Antibody variants against Clostridium acetobutylicum LacA

The binder covers a largely helical surface of galactose-6-phosphate isomerase subunit LacA from Clostridium acetobutylicum. The helices supply most of the site's nonpolar side chains, while nearby loops and a strand add charged and polar groups. The binder is an antibody Fv, a pair of heavy and light variable domains. All structures and binding outcomes here come from a prediction model, not from measurement.

Target sequence: MKIAIGADTDGFELKEHLKNYLKSKGIEVIDKTPEKGINLVKSASLVAQAVMNKEADRAVAIDEYGAGSFMVGAKHKGIICAEVSDEHSAKMTSQHNSANMLAIGAGIVGKRLAEGMLDAYIAEKYAGGRHQIRVDMLNKML

Starting design: VH: QVQLVQSGAEVKKPGASVKVSCKAFGYIFEDYAIHWVRQAPGQGLEWVGWIIPYYGLTNYAQKFQGRVTMTRDTSISTAYMELSRLRSDDTAVYYCARMDLRHIKLDIWGQGTMVTVSS VL: DIQMTQSPSSVSASVGDRVTIACRASESVRFRLNWYQQRPGKAPQLLIYAASKLHSGVPSRFSGSGSGTDFTLTINSLQPEDFATYYCQQAASINLTFGGGTKLEIK

Predicted starting complex, target first:
């Protein structure tokens, strides 16, 4: 599994933390905003585009609230973006909504909760050594 | 100072189109969304849609799908809203408003553009 | 679309009164609820965002509370300049919606 990750200035510290966390779990991470100072519109679009272009399987975008990255991501064709702030929502969006992009608020969640959210988000694909993607078009946002 | 300045009032006949402009001053135009909100005489606020100028991403209220087009010219920091096949119930003041995408709030509003549709 | 219902549609009060205005969402918007003031003949102005955070320059007599579906705007010690219409607006969806407005008339 390859995960594209990106953040604006407000989300940069949490992005760096989660990048290292995912790498420590053996996950390939593609950092689309390696330097601080990228604006929210660009950071969210870069990770969405990485999934659209099949460079990555899933995307994680981080800003202060998560709502802006969600708004940007939701308008990219083929992107099913979910904004999450707890482990249960992260698990459910992977299982039921087939979300290929997460938006996370660095001002909403702490580092440990964010780790748990990513664990829950990826666990449904990773746990069996193979994965079944269930596409639920009824929950897509346009 | 941060401000949005809109084009002047328009009078149109039914079936015509109108294009309202919204010029941004004092901030990085591409970093914020521009929303369009209208208000018919004596009525409340009605959201029309938004554009994110950096990539030209748009989202329209379902009521206006197929009749509204939002565009921008980043070289002059200007957003546009075009509404076609005008009807008398499209008579309203049309506002542009800047959205701070970090906090999802409409923090700066243009002065409004009156569009009157009469036969 | 998330439907926003405001009550009352109008209220009359005296200078110095405490006034409350309610806003209800058809589904949870968590804390993503904004309030706007519109004086007659003027564009709306942001008062409160994220349910309870005052926008810069807004007097402290304004406060917001609530989460999920039920929200309240409170004006403590009403002033003559507070004569206006107030709108709530949800920011939980990429499709924004406004409440119907509450007209505040000062006696």
């Amino acid at each position: 599994m390859k995960i594209a990750i990106g953040a604006d200035t407000d989300g940069f510290e949490l992005k760096e933390h989660l990048k290292n966390y995912l790498k420590s779990k053996g996950i390939e991470v593609i950092d689309k905003t390696p330097e601080k100072g990228i604006n929210l519109v660009k950071s969210a679009s870069l990770v969405a585009q990485a999934v659209m272009n099949k460079e990555a399987d899933r995307a994680v975008a981080i800003d202060e609230y998560g709502a802006g990255s969600f708004m940007v991501g939701a308008k990219h064709k083929g992107i099913i973006c979910a904004e999450v702030s707890d482990e249960h929502s992260a698990k459910m969006t992977s299982q039921h909504n087939s979300a290929n992009m997460l938006a996370i608020g660095a001002g909403i969640v702490g580092k440990r909760l964010a780790e748990g959210m990513l664990d829950a988000y990826i666990a449904e694909k990773y746990a069996g050594g193979r994965h079944q993607i269930r596409v639920d078009m009824l929950n897509k946002m346009l | 100072q941060v401000q949005l300045v809109q084009s002047g009032a328009e009078v149109k006949k039914p079936g015509a189109s109108v294009k309202v402009s919204c010029k941004a001053f004092g901030y990085i135009f591409e970093d914020y969304a521009i929303h369009w909100v209208r208000q018919a005489p004596g009525q409340g606020l009605e959201w029309v849609g938004w554009i994110i100028p950096y990539y030209g991403l748009t989202n329209y209220a379902q009521k206006f799908q197929g009749r509204v087009t939002m565009t921008r010219d980043t070289s002059i920091s200007t957003a546009y809203m075009e509404l076609s096949r005008l009807r008398s119930d499209d008579t309203a003041v049309y506002y542009c408003a800047r959205m701070d995408l970090r906090h999802i709030k409409l923090d700066i509003w243009g002065q409004g553009t009156m569009v009157t549709v009469s036969s | 679309d998330i439907q926003m219902t405001q009550s009352p549609s109008s209220v009359s009060a005296s200078v110095g009164d405490r006034v409350t205005i309610a806003c209800r969402a058809s589904e949870s918007v968590r804390f993503r609820l904004n309030w706007y003031q519109q004086r007659p003949g003027k564009a709306p102005q942001l008062l409160i965002y994220a349910a309870s955070k005052l926008h810069s320059g807004v007097p402290s007599r304004f406060s917001g509370s609530g989460s999920g579906t039920d929200f309240t705007l409170t004006i403590n010690s009403l002033q003559p300049e507070d004569f206006a219409t107030y709108y709530c607006q949800q920011a939980a969806s990429i499709n924004l919606t406004f409440g119907g407005g509450t007209k505040l008339e000062i006696k």

Binder residues carry the prefix H: for the heavy chain or L: for the light chain, and target residues carry none. Numbering runs sequentially along each chain and follows no antibody scheme. Each design is made from, and compared with, the current lead, which at first is the starting design.

Design 1 changes L:Ile94 to Leu in CDR-L3 and is a predicted gain. Both side chains rest against Phe70, Met71 and Ala74, so the contacts alone do not explain the difference. Leucine branches farther from the backbone and may fit this nonpolar stretch of helix more comfortably. This design becomes the current lead.

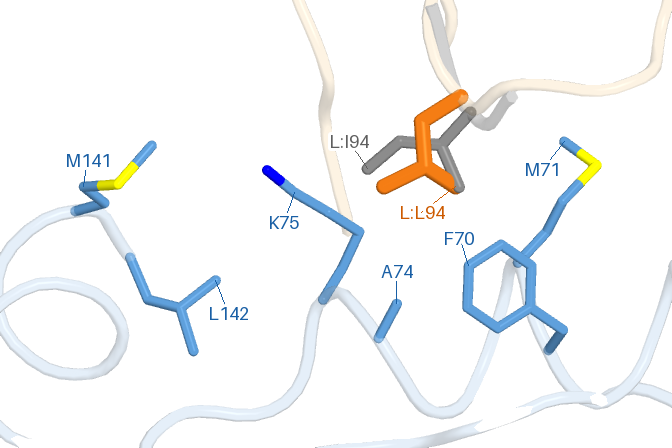
L:Ile94 to Leu beside Phe70, Met71 and Ala74, with the old side chain gray, the new one orange and target residues blue. Throughout, dashed lines are the polar contacts of just the one model drawn; the description keeps to bonds found in a majority of the models.

Design 2, H:Glu30 to Trp in CDR-H1, is slightly less likely to bind, by the model. Like the glutamate, the tryptophan only grazes Val41, so its large ring probably finds little to cover. Elsewhere, H:Tyr55 trades its contact with Gln49 for one with Val41. The mutation is dropped.

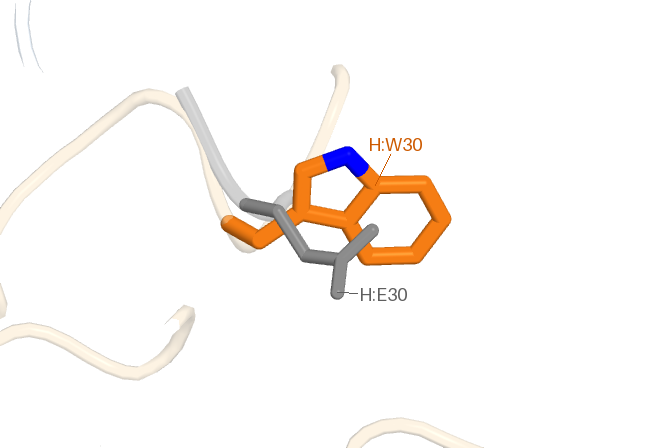
H:Glu30 to Trp, with no target residue near enough to draw.

Design 3 combines H:Tyr55 to Val in CDR-H2 with H:Met99 to Leu and H:Ile104 to Met in CDR-H3, for a predicted gain. The tyrosine lies against Ser45 and hydrogen-bonds to Gln49, whereas the smaller valine meets His76. H:Leu99 keeps the contact with Met71, and H:Met104 reaches Met71 as well as Ala67, which the isoleucine already touches. H:Ile52 also comes onto Met71. Fuller burial of that methionine is a plausible cause, though no single mutation can be credited. All three carry forward.

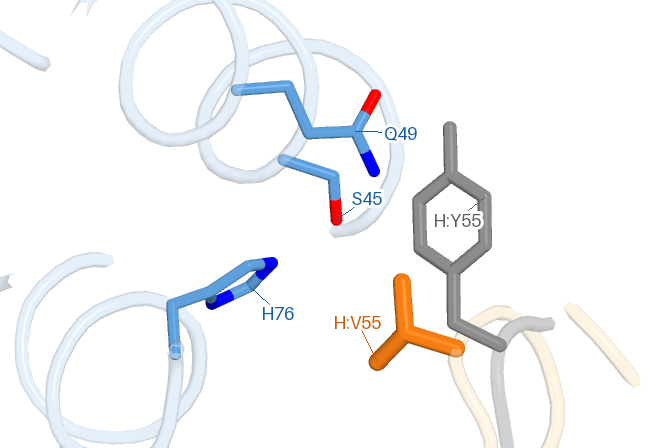
H:Tyr55 to Val, shown with Ser45, Gln49 and His76.

In design 4, L:Ala50 to Ile in CDR-L2 leaves the prediction about level. The larger side chain turns a glancing contact with Tyr65 into a fuller one, but this brings no evident benefit, and the alanine stays.

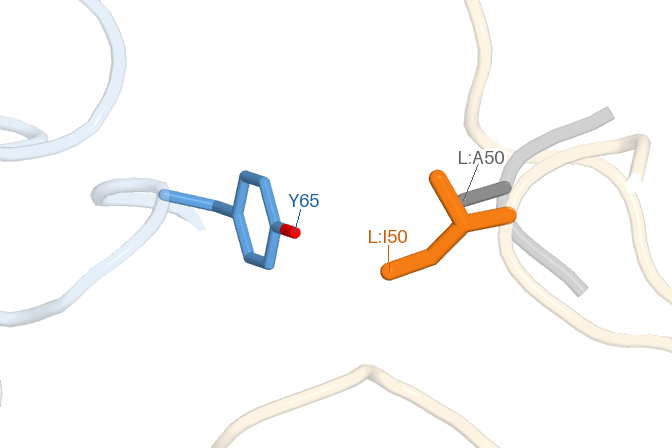
L:Ala50 to Ile next to Tyr65.

Design 5 joins H:Leu101 to Val and H:Arg102 to Asn in CDR-H3 with L:Tyr49 to Ile in the framework, and the predicted loss is large. In the current lead, H:Leu101 sits against Leu40, Gly68 and Met71, H:Arg102 forms a salt bridge with Asp10, and L:Tyr49 has no consistent partner on the target. The model cannot place the variant reliably, so its contacts are unknown. Shortening the leucine and removing the charge are both reasonable suspects. None of the three is kept.

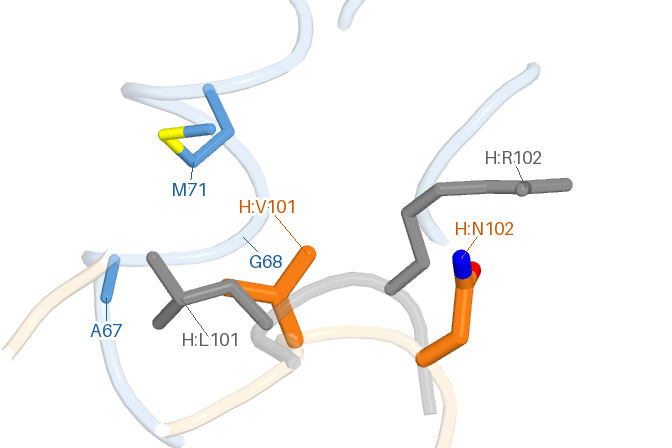
H:Leu101 to Val and H:Arg102 to Asn near Ala67, Gly68 and Met71, with the old binder overlaid on the new pose.

Design 6 takes H:Val55 to Glu and is about as likely to bind, by the model. The glutamate retains the contact with His76 and adds hydrogen bonds to Ser45, Gln49 and His76. These may only repay the cost of stripping water from a charged group, and H:Ile52 also loses touch with Met71. The valine remains.

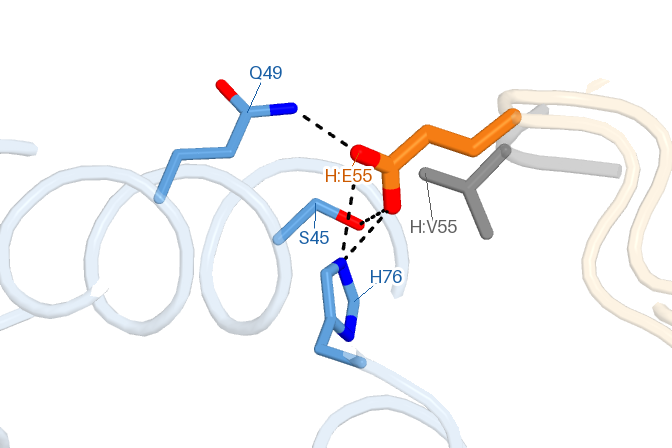
H:Val55 to Glu among Ser45, Gln49 and His76.

Design 7, H:Thr58 to Gln in CDR-H2, makes no appreciable difference to the prediction. Either residue merely brushes Lys75, which suggests that this side chain contributes little. The current lead stands.

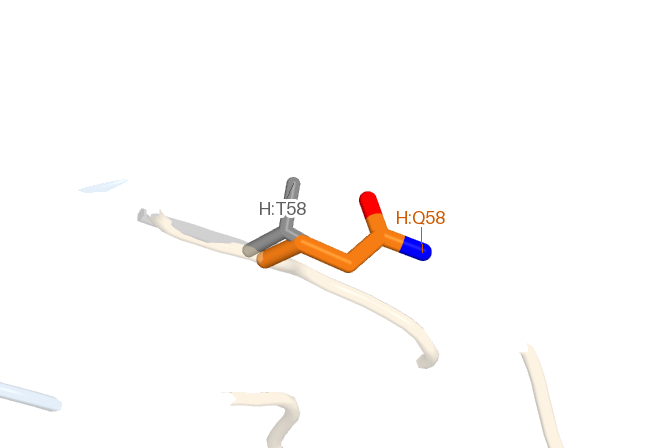
H:Thr58 to Gln, with no target residue within drawing range.

Design 8 changes H:Tyr54 to Glu in CDR-H2, H:Thr58 to Ile and L:Leu94 to Ile, and is far less likely to bind, by the model. The tyrosine covers Val41, Lys42 and Ser45, and the glutamate gives that up for a hydrogen bond to Asn39. H:Ile58 stays at the margin of Lys75, while L:Ile94 keeps the leucine's partners and adds Lys75. Uncovering the helix probably hurts, but the set also undoes design 1. It is discarded.

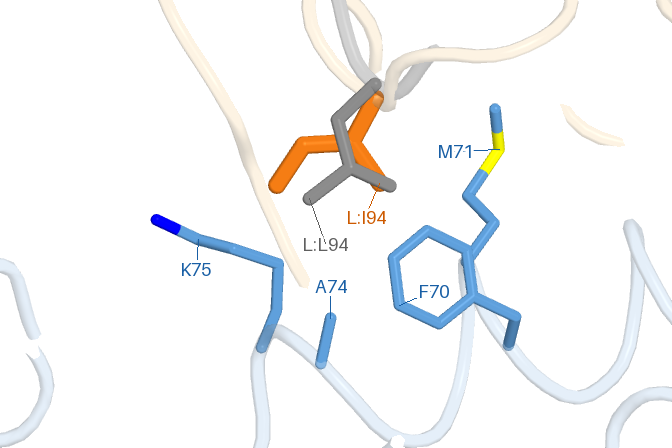
L:Leu94 to Ile with Phe70, Met71, Ala74 and Lys75.

Design 9 makes H:Tyr54 to Glu, H:Val55 to Tyr and L:Leu94 to Ile, for a large predicted loss. Here the glutamate hardly reaches Asn39, Val41 or Lys42, and H:Ile52 no longer meets Met71 or Val72. L:Ile94 lacks the leucine's contact with Ala74. H:Tyr55 lies on Val41 and Ser45, yet a ring at this neighboring position does not rescue the combination, which is set aside.

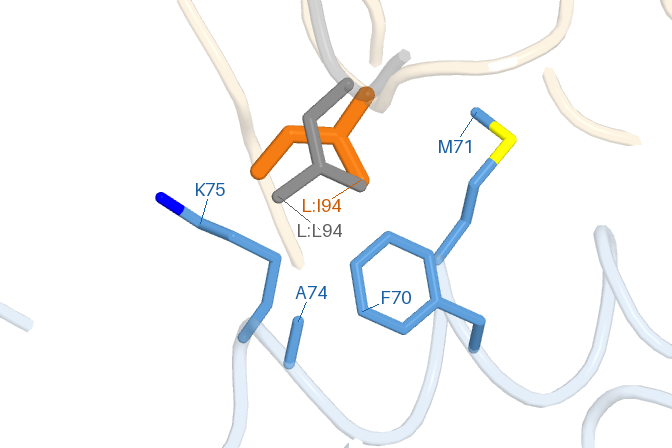
L:Leu94 to Ile, drawn alongside Phe70, Met71, Ala74 and Lys75.

With H:Asp31 to Glu in CDR-H1, H:Tyr54 to Leu and H:Thr58 to Ile, design 10 is less likely to bind, by the model. H:Glu31 still meets Asn39, and H:Ile58 remains peripheral. H:Leu54 holds Val41 and Lys42 but misses Ser45, so it may be only a partial substitute for the ring, although its effect is not isolated. The current lead is unchanged.

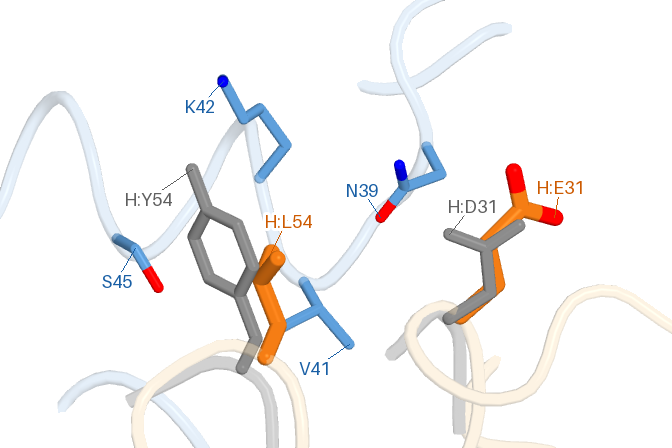
H:Tyr54 to Leu and H:Asp31 to Glu beside Asn39, Val41, Lys42 and Ser45.

Design 11 changes only H:Tyr54 to Trp and gives a large predicted loss. The model finds no trustworthy arrangement of the complex, leaving nothing to compare with the tyrosine's hold on Val41, Lys42 and Ser45. Being aromatic is evidently not enough here, and the bulkier indole may fit the helix poorly. The tyrosine stays.

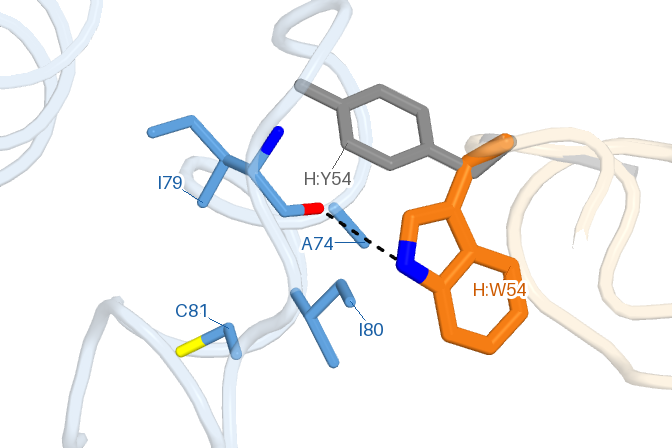
H:Tyr54 to Trp with Ala74, Ile79, Ile80 and Cys81, the old binder overlaid on the new pose.

For design 12, L:Arg30 to Asp in CDR-L1, predicted binding is essentially unchanged. The arginine only skims Ser85, and the aspartate makes no lasting contact. Elsewhere the salt bridge from H:Arg102 to Asp10 disappears, while H:Asp31 gains hydrogen bonding to Asn39, perhaps offsetting it. The mutation is not carried forward.

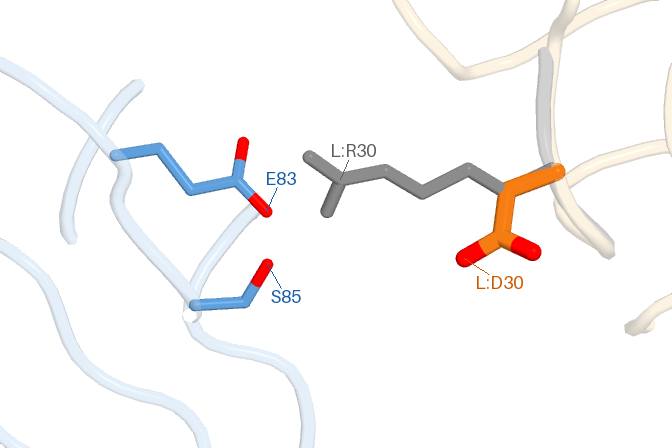
L:Arg30 to Asp near Glu83 and Ser85.

Design 13, L:Arg32 to Phe in CDR-L1, is more likely to bind, by the model. The arginine's salt bridge with Glu83 gives way to a ring resting on Tyr65 and Ala67, and L:Arg30 takes over the pairing with Glu83. The loop thus seems to gain nonpolar contact without leaving the acid unpartnered. This becomes the current lead.

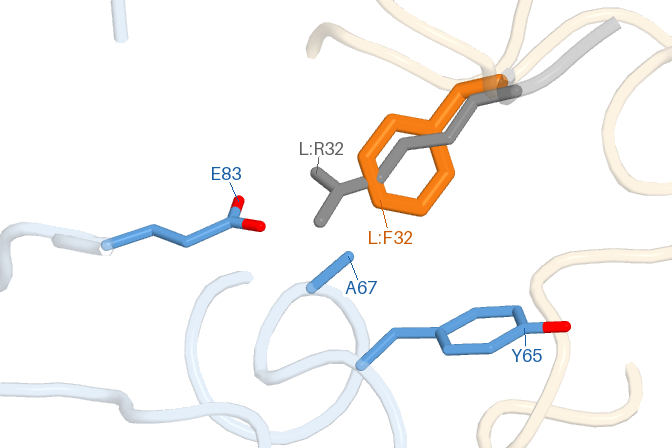
L:Arg32 to Phe with Tyr65, Ala67 and Glu83.

Design 14 pairs H:Glu30 to Phe with H:Tyr54 to Trp, and a large predicted loss follows. H:Phe30 is as marginal to Val41 as the glutamate, and H:Trp54 touches the same residues as the tyrosine, so the contacts do not account for the result. Design 11 points to the tryptophan as the likelier cause. Neither mutation is kept.

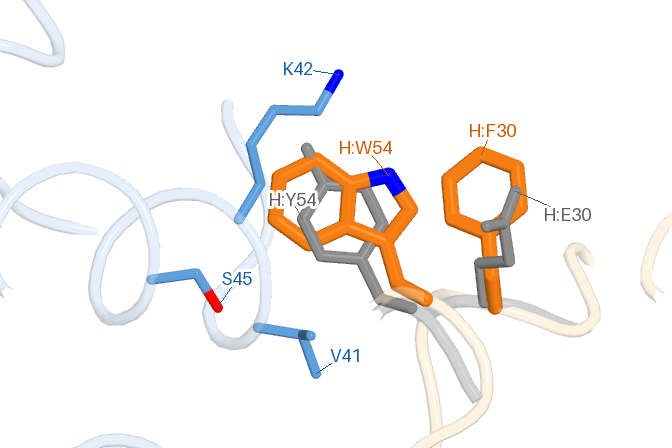
H:Tyr54 to Trp and H:Glu30 to Phe, shown with Val41, Lys42 and Ser45.

Design 15 changes H:Arg102 to Lys and is neutral by the model. The lysine preserves the salt bridge with Asp10, suggesting that either positive group serves. The arginine is retained.

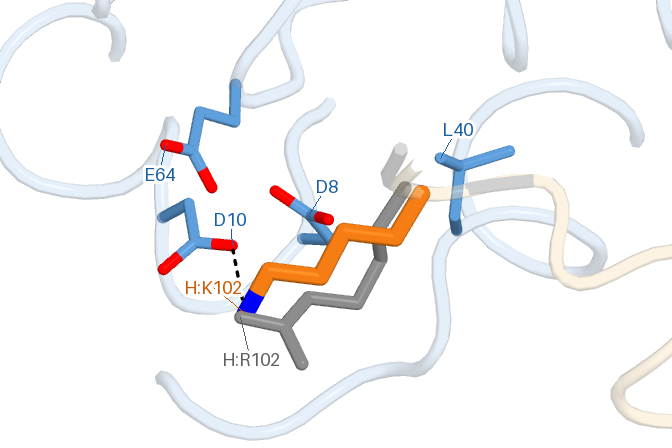
H:Arg102 to Lys among Asp8, Asp10, Leu40 and Glu64.

Design 16 combines H:His103 to Arg in CDR-H3 with L:Leu96 to Phe in CDR-L3, for a slight predicted gain. The arginine keeps the histidine's contact with Tyr65 and adds a salt bridge to Asp10. The phenylalanine settles against Met71, which the leucine scarcely reaches. Either could be responsible, and both are kept.

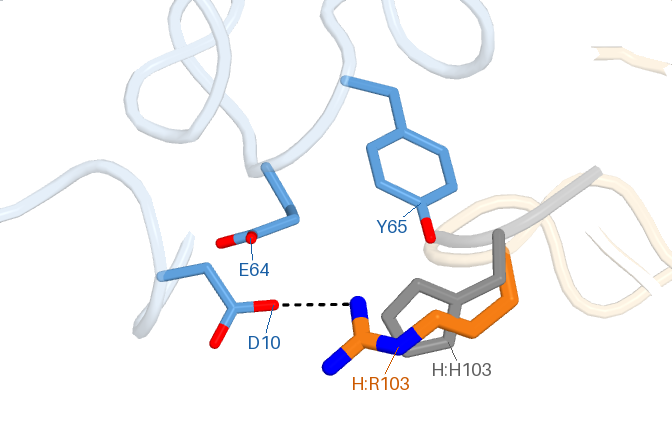
H:His103 to Arg beside Asp10, Glu64 and Tyr65.

Design 16 is the best overall and is far more likely to bind than the start, by the model, with a confidently predicted interface. It differs from the start in carrying H:Val55, H:Leu99, H:Arg103, H:Met104, L:Phe32, L:Leu94 and L:Phe96.

Final design: VH: QVQLVQSGAEVKKPGASVKVSCKAFGYIFEDYAIHWVRQAPGQGLEWVGWIIPYVGLTNYAQKFQGRVTMTRDTSISTAYMELSRLRSDDTAVYYCARLDLRRMKLDIWGQGTMVTVSS VL: DIQMTQSPSSVSASVGDRVTIACRASESVRFFLNWYQQRPGKAPQLLIYAASKLHSGVPSRFSGSGSGTDFTLTINSLQPEDFATYYCQQAASLNFTFGGGTKLEIK

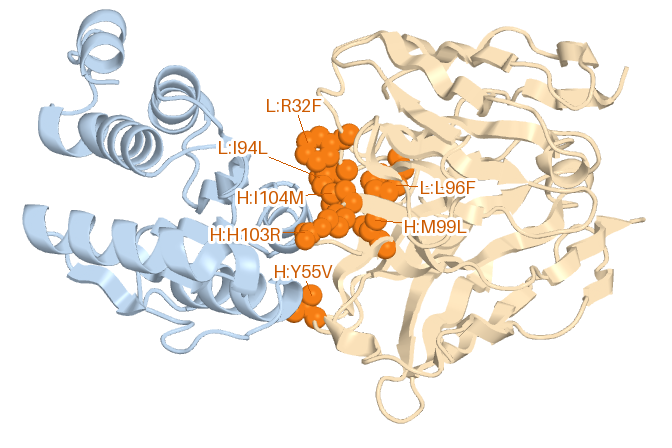
The whole final complex, with the target pale blue, the binder pale orange and side chains that differ from the start as orange spheres.

The predictions favor a binder that surrounds Met71 and its helix with nonpolar side chains: H:Trp50, H:Ile52, H:Leu99, H:Leu101, H:Met104, L:Phe96 and L:Leu94, the last preferred to isoleucine. Around that core, they favor H:Tyr54 over Val41, Lys42 and Ser45, and L:Phe32 against Tyr65 and Ala67. Positive side chains suit the target's acids, with L:Arg30 facing Glu83, and H:Arg103 and either H:Arg102 or H:Lys102 facing Asp10.

The main thing to avoid is replacing H:Tyr54. Tryptophan is a predicted loss by itself, and glutamate and leucine appear only in losing combinations. Trimming H:Leu101 while neutralizing H:Arg102 also looks risky. The substitutions tried at the fringe, at H:Glu30, H:Thr58, L:Arg30 and L:Ala50, bring no predicted gain, and neither do the extra hydrogen bonds of H:Glu55.